Interviewer: The target is a Trm112p-like protein from Eutetramitia: MRLLVHNMMCCLKCESFPLKIEATEVENEEQDENKEFILNVLQRIDYDALKSAASNLSIEGLPESLPENVGENEAAMKSLHKLLLELQVRNGELVCTNPSCGRRYPIKDRIPNMVLRDDEVSELKK

The starting binder is a nanobody: DVQLQESGGGLVQAGGSLRLSCAASGSVDSFDFMGWWRQAPGKEREFVARIFIGGFTNLADSVKGRFTISIDSAENTLALQMNRLKPEDTAVYYCFAFRFGKYWGQGTQVTVSS

Here is the predicted structure of the unmutated complex.
Amino acid sequence: MRLLVHNMMCCLKCESFPLKIEATEVENEEQDENKEFILNVLQRIDYDALKSAASNLSIEGLPESLPENVGENEAAMKSLHKLLLELQVRNGELVCTNPSCGRRYPIKDRIPNMVLRDDEVSELKK
Amino acid sequence: DVQLQESGGGLVQAGGSLRLSCAASGSVDSFDFMGWWRQAPGKEREFVARIFIGGFTNLADSVKGRFTISIDSAENTLALQMNRLKPEDTAVYYCFAFRFGKYWGQGTQVTVSS
Repeated sequence: MRLLVHNMMCCLKCESFPLKIEATEVENEEQDENKEFILNVLQRIDYDALKSAASNLSIEGLPESLPENVGENEAAMKSLHKLLLELQVRNGELVCTNPSCGRRYPIKDRIPNMVLRDDEVSELKK
Repeated sequence: DVQLQESGGGLVQAGGSLRLSCAASGSVDSFDFMGWWRQAPGKEREFVARIFIGGFTNLADSVKGRFTISIDSAENTLALQMNRLKPEDTAVYYCFAFRFGKYWGQGTQVTVSS
């Protein structure tokens, strides 16, 4: 699971966002620089949720906030490149942080299971 | 390099149904997400629906309860099931895929007559 995908997901039961990441295996896949991609993605993501995900994974180096000229900050862009392009959560769980929900979604072989079972769909209709 | 090709567009009466398909040259399971955008004449391209790896979906409010997005891994296709069509759904529908970049299809025309 890439953190960009995590940034766009919420709990299927209660819509709480972001989901907590409890990783058991994390990978880094080397990728070519793509500054234009990173800057475009940053316009569309929730940065507080990305910081939360980085904290869940014990990854440091993100600036506290994103200035408009972040593309000129070489250290920040290097950290964002690693987090957005190279990092992959291979195995673990996504956990709803709503205390009254606490629903878990497995991550297996890089794929988060974000599909409702038929009995869960019936429950939501009520 | 990823190539996307839409099909299933056409003319339909209001209240009718259409199913759009998108064939991909790469595996549909390799993208972070795929989706559908549409563009009506004189308007900007707007989001319709997307499906993430693992099955999480987003739909635009205007199509919720009427449209369903899915991936068929066996056929290697993305689909959009469009039910209870309205004249306001008339647009060119574009297939979209995302992984380290944006990939667009050429579009298929959907026309809903009143």

Both chains are numbered sequentially, without an antibody scheme. What is the site like?

Designer: The target's helices supply hydrophobic Leu4, Val5, Met8, Phe37 and Leu85, along with Arg44. Its loops add Arg2, Met9, Cys10, Leu12 and the stretch from Ile111 to Val115. All structures here are computer models, and effects on binding are predicted by scoring them, not measured.

Interviewer: The first step makes F56L and F100S in the binder. What do those phenylalanines touch?

Designer: Phe56 in CDR2 lies against the target's Met9, Cys10, Leu12 and Met114, and Phe100 in CDR3 against its Arg2, Gln31 and Leu85. The pair is inferior by the score to the starting design, which remains the baseline. No reliable pose emerges, though shrinking both side chains plausibly costs packing.

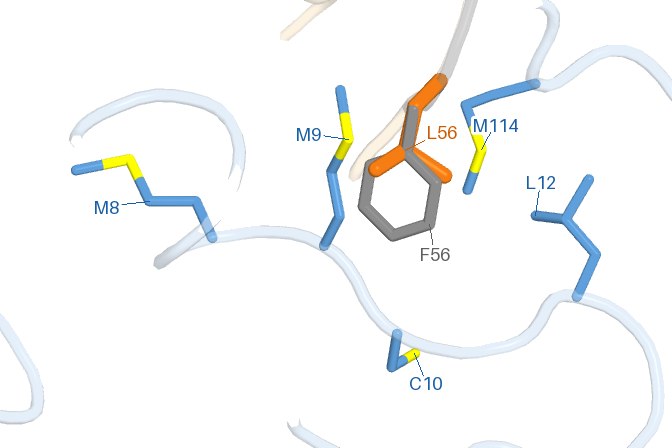
F56L overlaid on the earlier pose near target Met9, Cys10, Leu12 and Met114, with the old side chain gray, the new orange and target residues blue. In every panel, a dashed line is a polar contact in that particular model; the description keeps to bonds found in a majority of the models.

Interviewer: What about F98N with G101M?

Designer: In CDR3, Phe98 rests on target Leu4 and Phe37, while Gly101 grazes that same Phe37. These mutations are predicted to impair binding. The binder's placement is uncertain; polar asparagine may suit the greasy patch poorly, or methionine may crowd it.

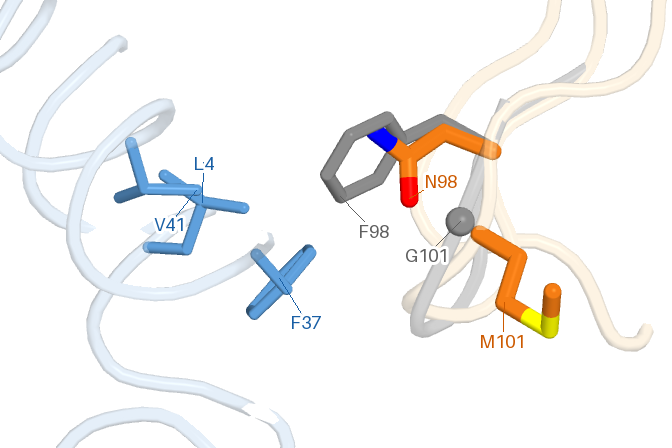
F98N and G101M overlaid on the earlier pose, beside target Leu4, Phe37 and Val41.

Interviewer: And G54F with F56Y?

Designer: Gly54 in CDR2 makes a backbone-to-backbone hydrogen bond with target Met114, which binder Phe56 also touches. By the score, this variant is inferior. It has no dependable pose, so I can only infer that the new ring or added hydroxyl fits badly.

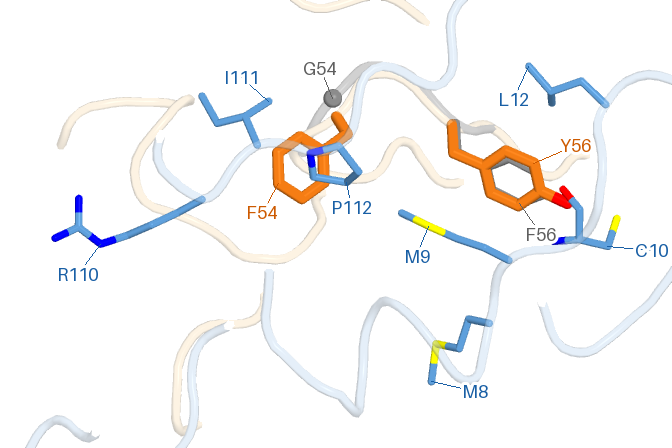
G54F and F56Y overlaid on the earlier pose, near target Met9, Leu12, Ile111 and Pro112.

Interviewer: How does I53M fare alone?

Designer: Ile53 in CDR2 sits against target Val5 and Ile111. Methionine is predicted to impair binding. Its contacts are unresolved, but a flexible chain may fill this spot less well than branched isoleucine.

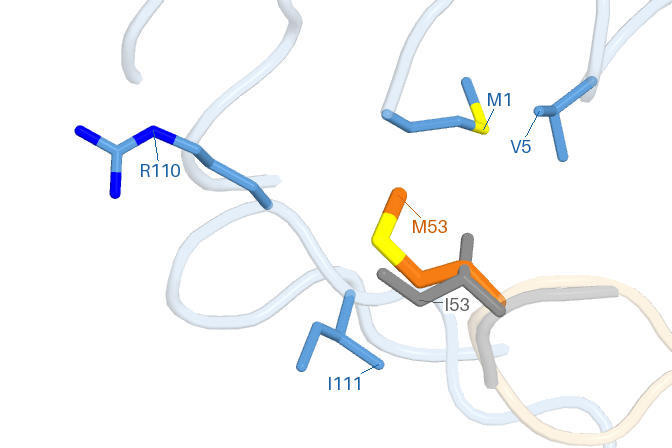
I53M overlaid on the earlier pose, with target Val5 and Ile111.

Interviewer: And I53L?

Designer: This replaces the same isoleucine beside target Val5 and Ile111, and is inferior by the score. No convincing pose results. Leucine is an isomer of isoleucine, so shape probably matters beyond hydrophobicity.

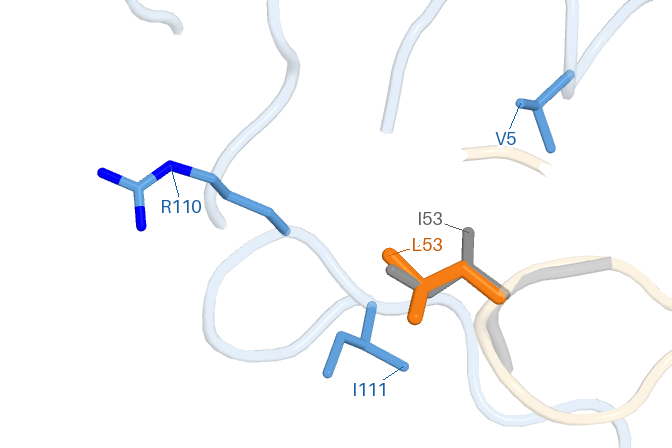
I53L with target Val5, Arg110 and Ile111.

Interviewer: What happens with G54N and G55N?

Designer: Binder Gly54 bonds to target Met114, and Gly55 brushes the target's Met114 and Val115. The prediction is impaired binding, so the baseline stays. The complex is poorly defined; perhaps this turn needs backbone angles that glycine adopts most easily.

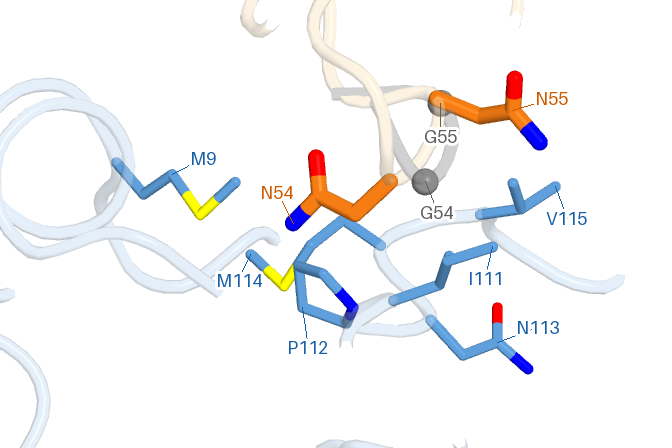
G54N and G55N overlaid on the earlier pose, along target Ile111 to Val115.

Interviewer: What about F100L with K102E?

Designer: Binder Phe100 contacts target Arg2, Gln31 and Leu85, while Lys102 in CDR3 holds a positive charge near the target's positive Arg44. The pair is far superior by the score and becomes the baseline. Leu100 keeps the same partners, Glu102 forms a salt bridge with Arg44, and binder Asp32 gains packing against target Arg2. Turning repulsion into attraction is a likely reason, although neither mutation is tested alone.

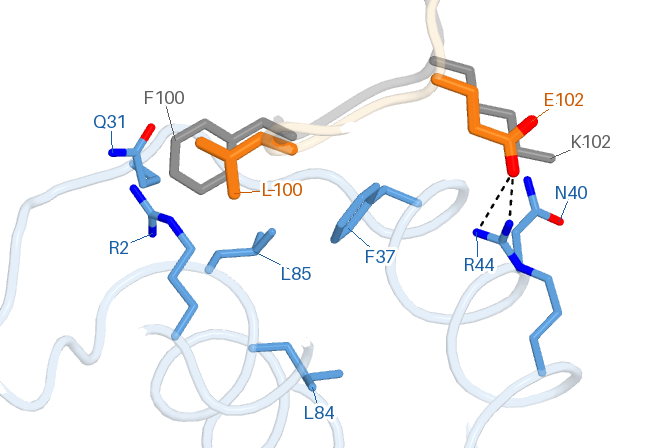
F100L and K102E with target Arg2, Gln31, Arg44 and Leu85.

Interviewer: From that baseline, what do F33L and G55A do?

Designer: Phe33 in CDR1 leans on target Met8, and binder Gly55 skims target Met114 and Val115. Together the mutations are predicted to impair binding greatly. Without a trustworthy pose, I cannot separate losing the aromatic ring from stiffening the turn.

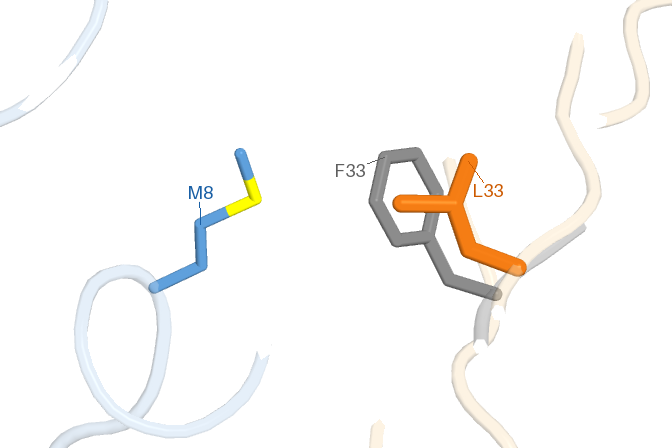
F33L beside target Met8.

Interviewer: And D32A?

Designer: Asp32 in CDR1 presses against target Arg2 and Val5, forming a salt bridge with the arginine. Alanine is far inferior by the score. No clear pose is found, plausibly because a methyl group cannot replace that charge pairing.

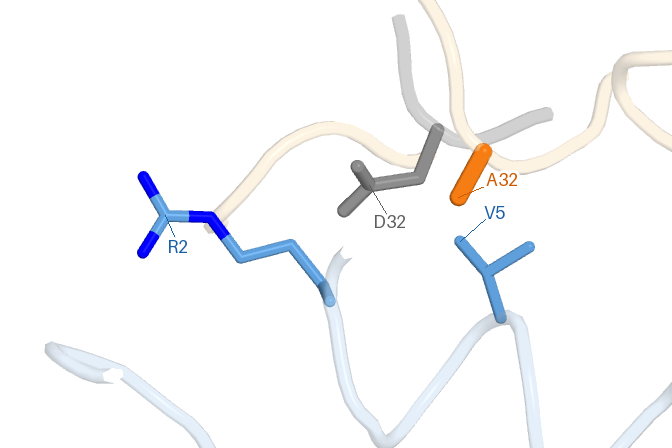
D32A with target Arg2 and Val5.

Interviewer: The next step combines G55D and L100V. How does it do?

Designer: Binder Gly55 lightly touches target Met114 and Val115, while Leu100 reaches the target's Arg2, Gln31 and Leu85. This step is predicted to impair binding severely. Asp55 finds no steady partner, and Val100 retains only Gln31. The binder also loses Gly54's bond to target Met114 and Phe56's contact with target Cys10. Valine may be too short, and aspartate may distort CDR2.

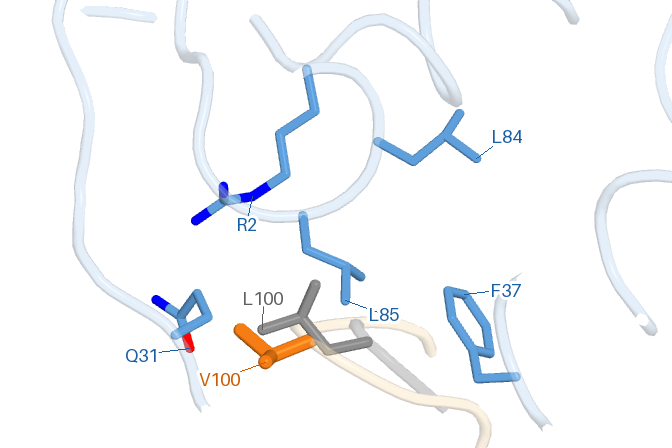
L100V with target Arg2, Gln31 and Leu85.

Interviewer: What does I53L do on this baseline?

Designer: Here binder Ile53 rests against target Ile111. The score again rates leucine inferior. It only grazes the target's Ile111 and Pro112, suggesting that moving the branch point loosens the fit.

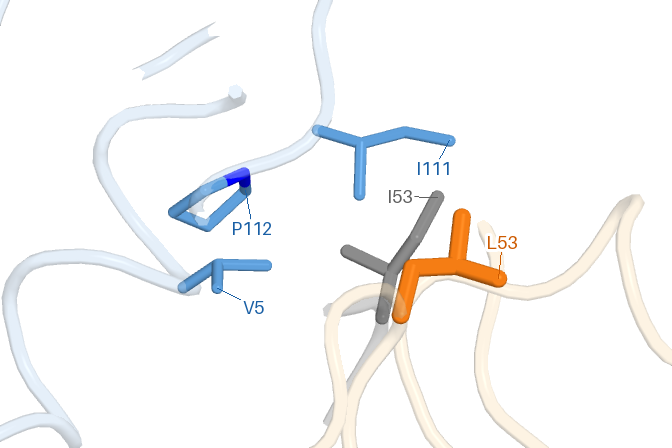
I53L with target Val5, Ile111 and Pro112.

Interviewer: And F33H?

Designer: Binder Phe33 lies on target Met8. Histidine is predicted to impair binding strongly. It still touches Met8, yet Gly54's bond to target Met114 and Phe56's contact with target Cys10 disappear. The smaller, more polar ring may support the binder's CDR2 less well.

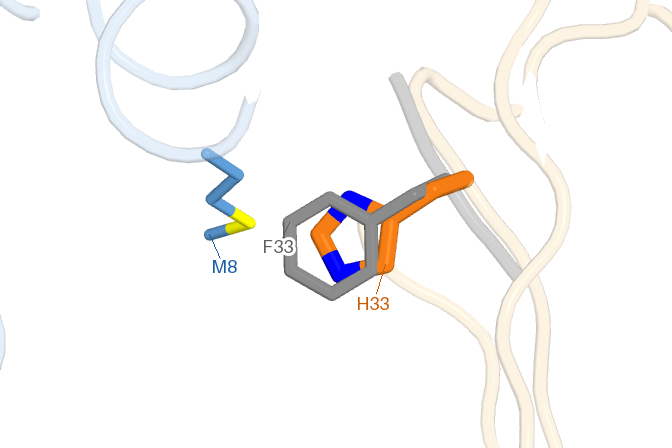
F33H beside target Met8.

Interviewer: What about G54L?

Designer: Binder Gly54 supplies the backbone bond to target Met114. Leucine is far inferior by the score, leaving the baseline unchanged. As with the variants carrying phenylalanine or asparagine here, the pose is uncertain, which suggests little tolerance for a side chain.

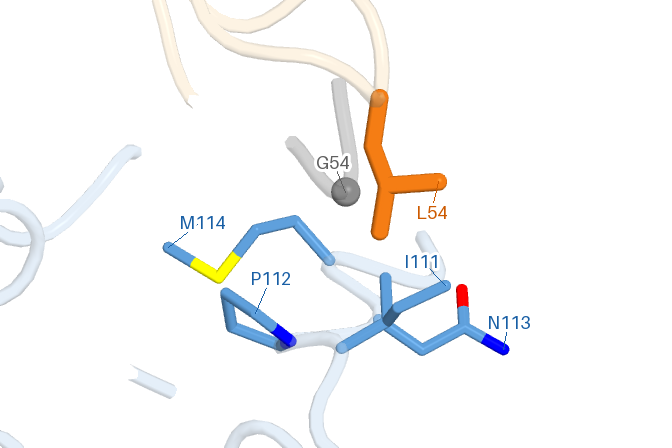
G54L beside target Ile111, Pro112, Asn113 and Met114.

Interviewer: How do R50N and F52V fare?

Designer: In CDR2, Arg50 has no consistent target contact, and Phe52 covers target Val5 and Met8. The pair is predicted to improve binding, and both mutations join the baseline. Val52 keeps those partners and adds target Met9, while Asn50 just brushes Met8. Compact valine may nestle closer, or removing a positive charge may help near this arginine-bearing site; the credit cannot be divided.

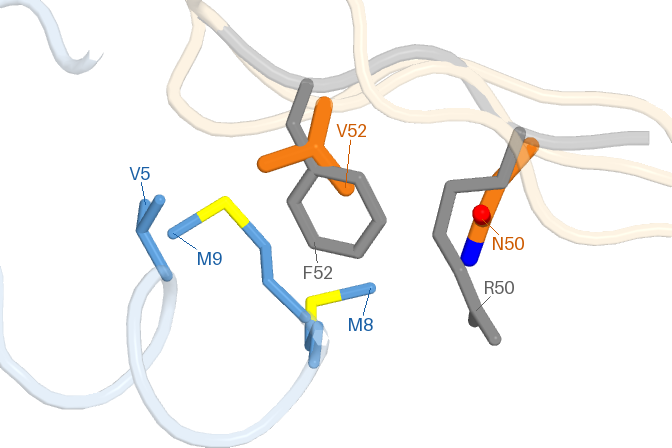
R50N and F52V with target Val5, Met8 and Met9.

Interviewer: And F98V?

Designer: Binder Phe98 contacts target Leu4 and Phe37. Valine is superior by the score and is carried forward. It keeps only Phe37, but binder Leu100 gains a backbone hydrogen bond to target Asn34, and binder Glu102 now meets Phe37 too. A smaller side chain that stays hydrophobic, unlike the earlier asparagine, may let CDR3 settle closer.

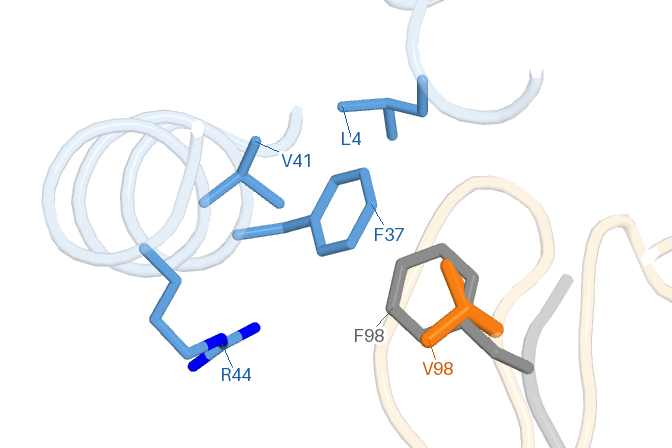
F98V with target Leu4, Phe37, Val41 and Arg44.

Interviewer: What comes of D32G with F33Y?

Designer: Binder Asp32 pairs with target Arg2 and touches Val5, and binder Phe33 meets target Met8. This step is predicted to impair binding greatly. The nanobody adopts a different pose: Gly32 merely skims the target's Val5 and Met8, and Tyr33 moves onto Val5. Losing the salt bridge probably contributes, though tyrosine may too.

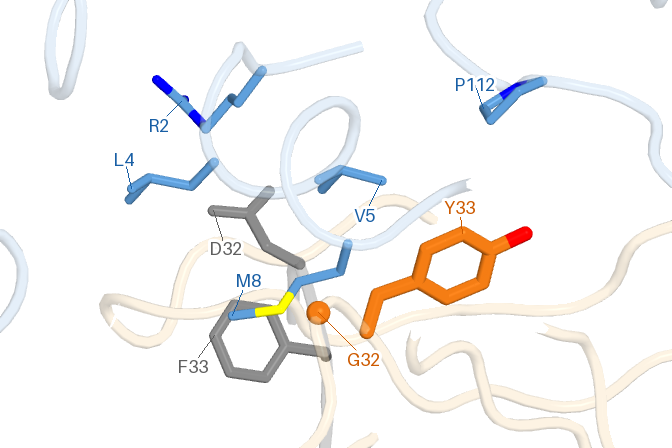
D32G and F33Y with target Arg2, Val5 and Met8.

Interviewer: And D32L?

Designer: This replaces the same aspartate, beside target Arg2 and Val5. By the score, leucine is far inferior. It yields no reliable pose, and hydrophobic bulk seems a poor substitute for the charge.

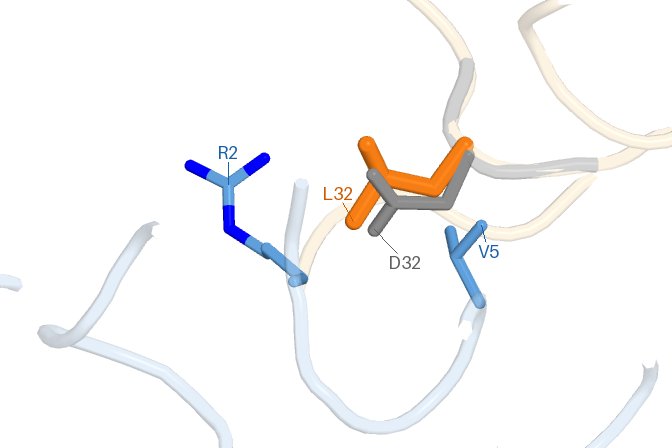
D32L overlaid on the earlier pose, with target Arg2 and Val5.

Interviewer: Which design is best overall?

Designer: The one carrying R50N, F52V, F98V, F100L and K102E. It is far superior to the start by the score, and its interface is predicted with confidence.

Its sequence is: DVQLQESGGGLVQAGGSLRLSCAASGSVDSFDFMGWWRQAPGKEREFVANIVIGGFTNLADSVKGRFTISIDSAENTLALQMNRLKPEDTAVYYCFAVRLGEYWGQGTQVTVSS

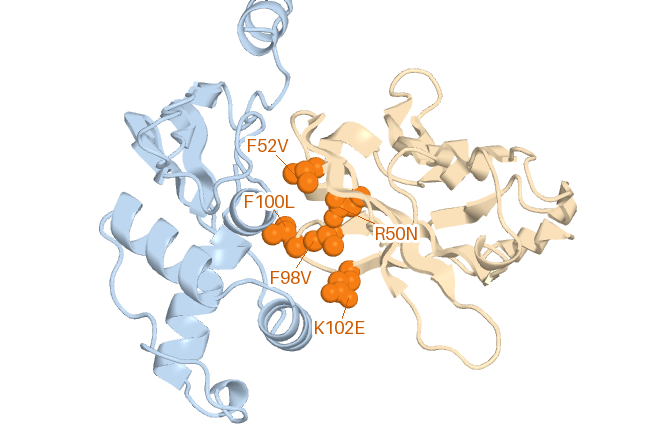
The final complex, with the target pale blue, the binder pale orange and side chains that differ from the start as orange spheres.

Interviewer: So what does this target want from a binder?

Designer: The predictions favor acidic side chains facing the target's arginines: Asp32 for Arg2 and Glu102 for Arg44. They also favor well-fitted hydrophobic residues, with Phe33, Val52 and Ile53 around the target's Val5, Met8, Met9 and Ile111, and Phe56 over its Met9, Cys10, Leu12 and Met114. Binder Gly54 and Asn58 hydrogen-bond to the target backbone at Met114 and Met8, respectively. In CDR3, compact Val98 suits target Phe37, and Leu100 has the reach for target Arg2, Gln31 and Leu85.

They argue against removing the binder's charge at 32, putting a polar ring at 33, reshaping Ile53 or adding bulk at 54. Keeping Gly55, Phe56 and Gly101, and going no smaller than leucine at 100, also looks prudent, though that evidence comes only from paired mutations.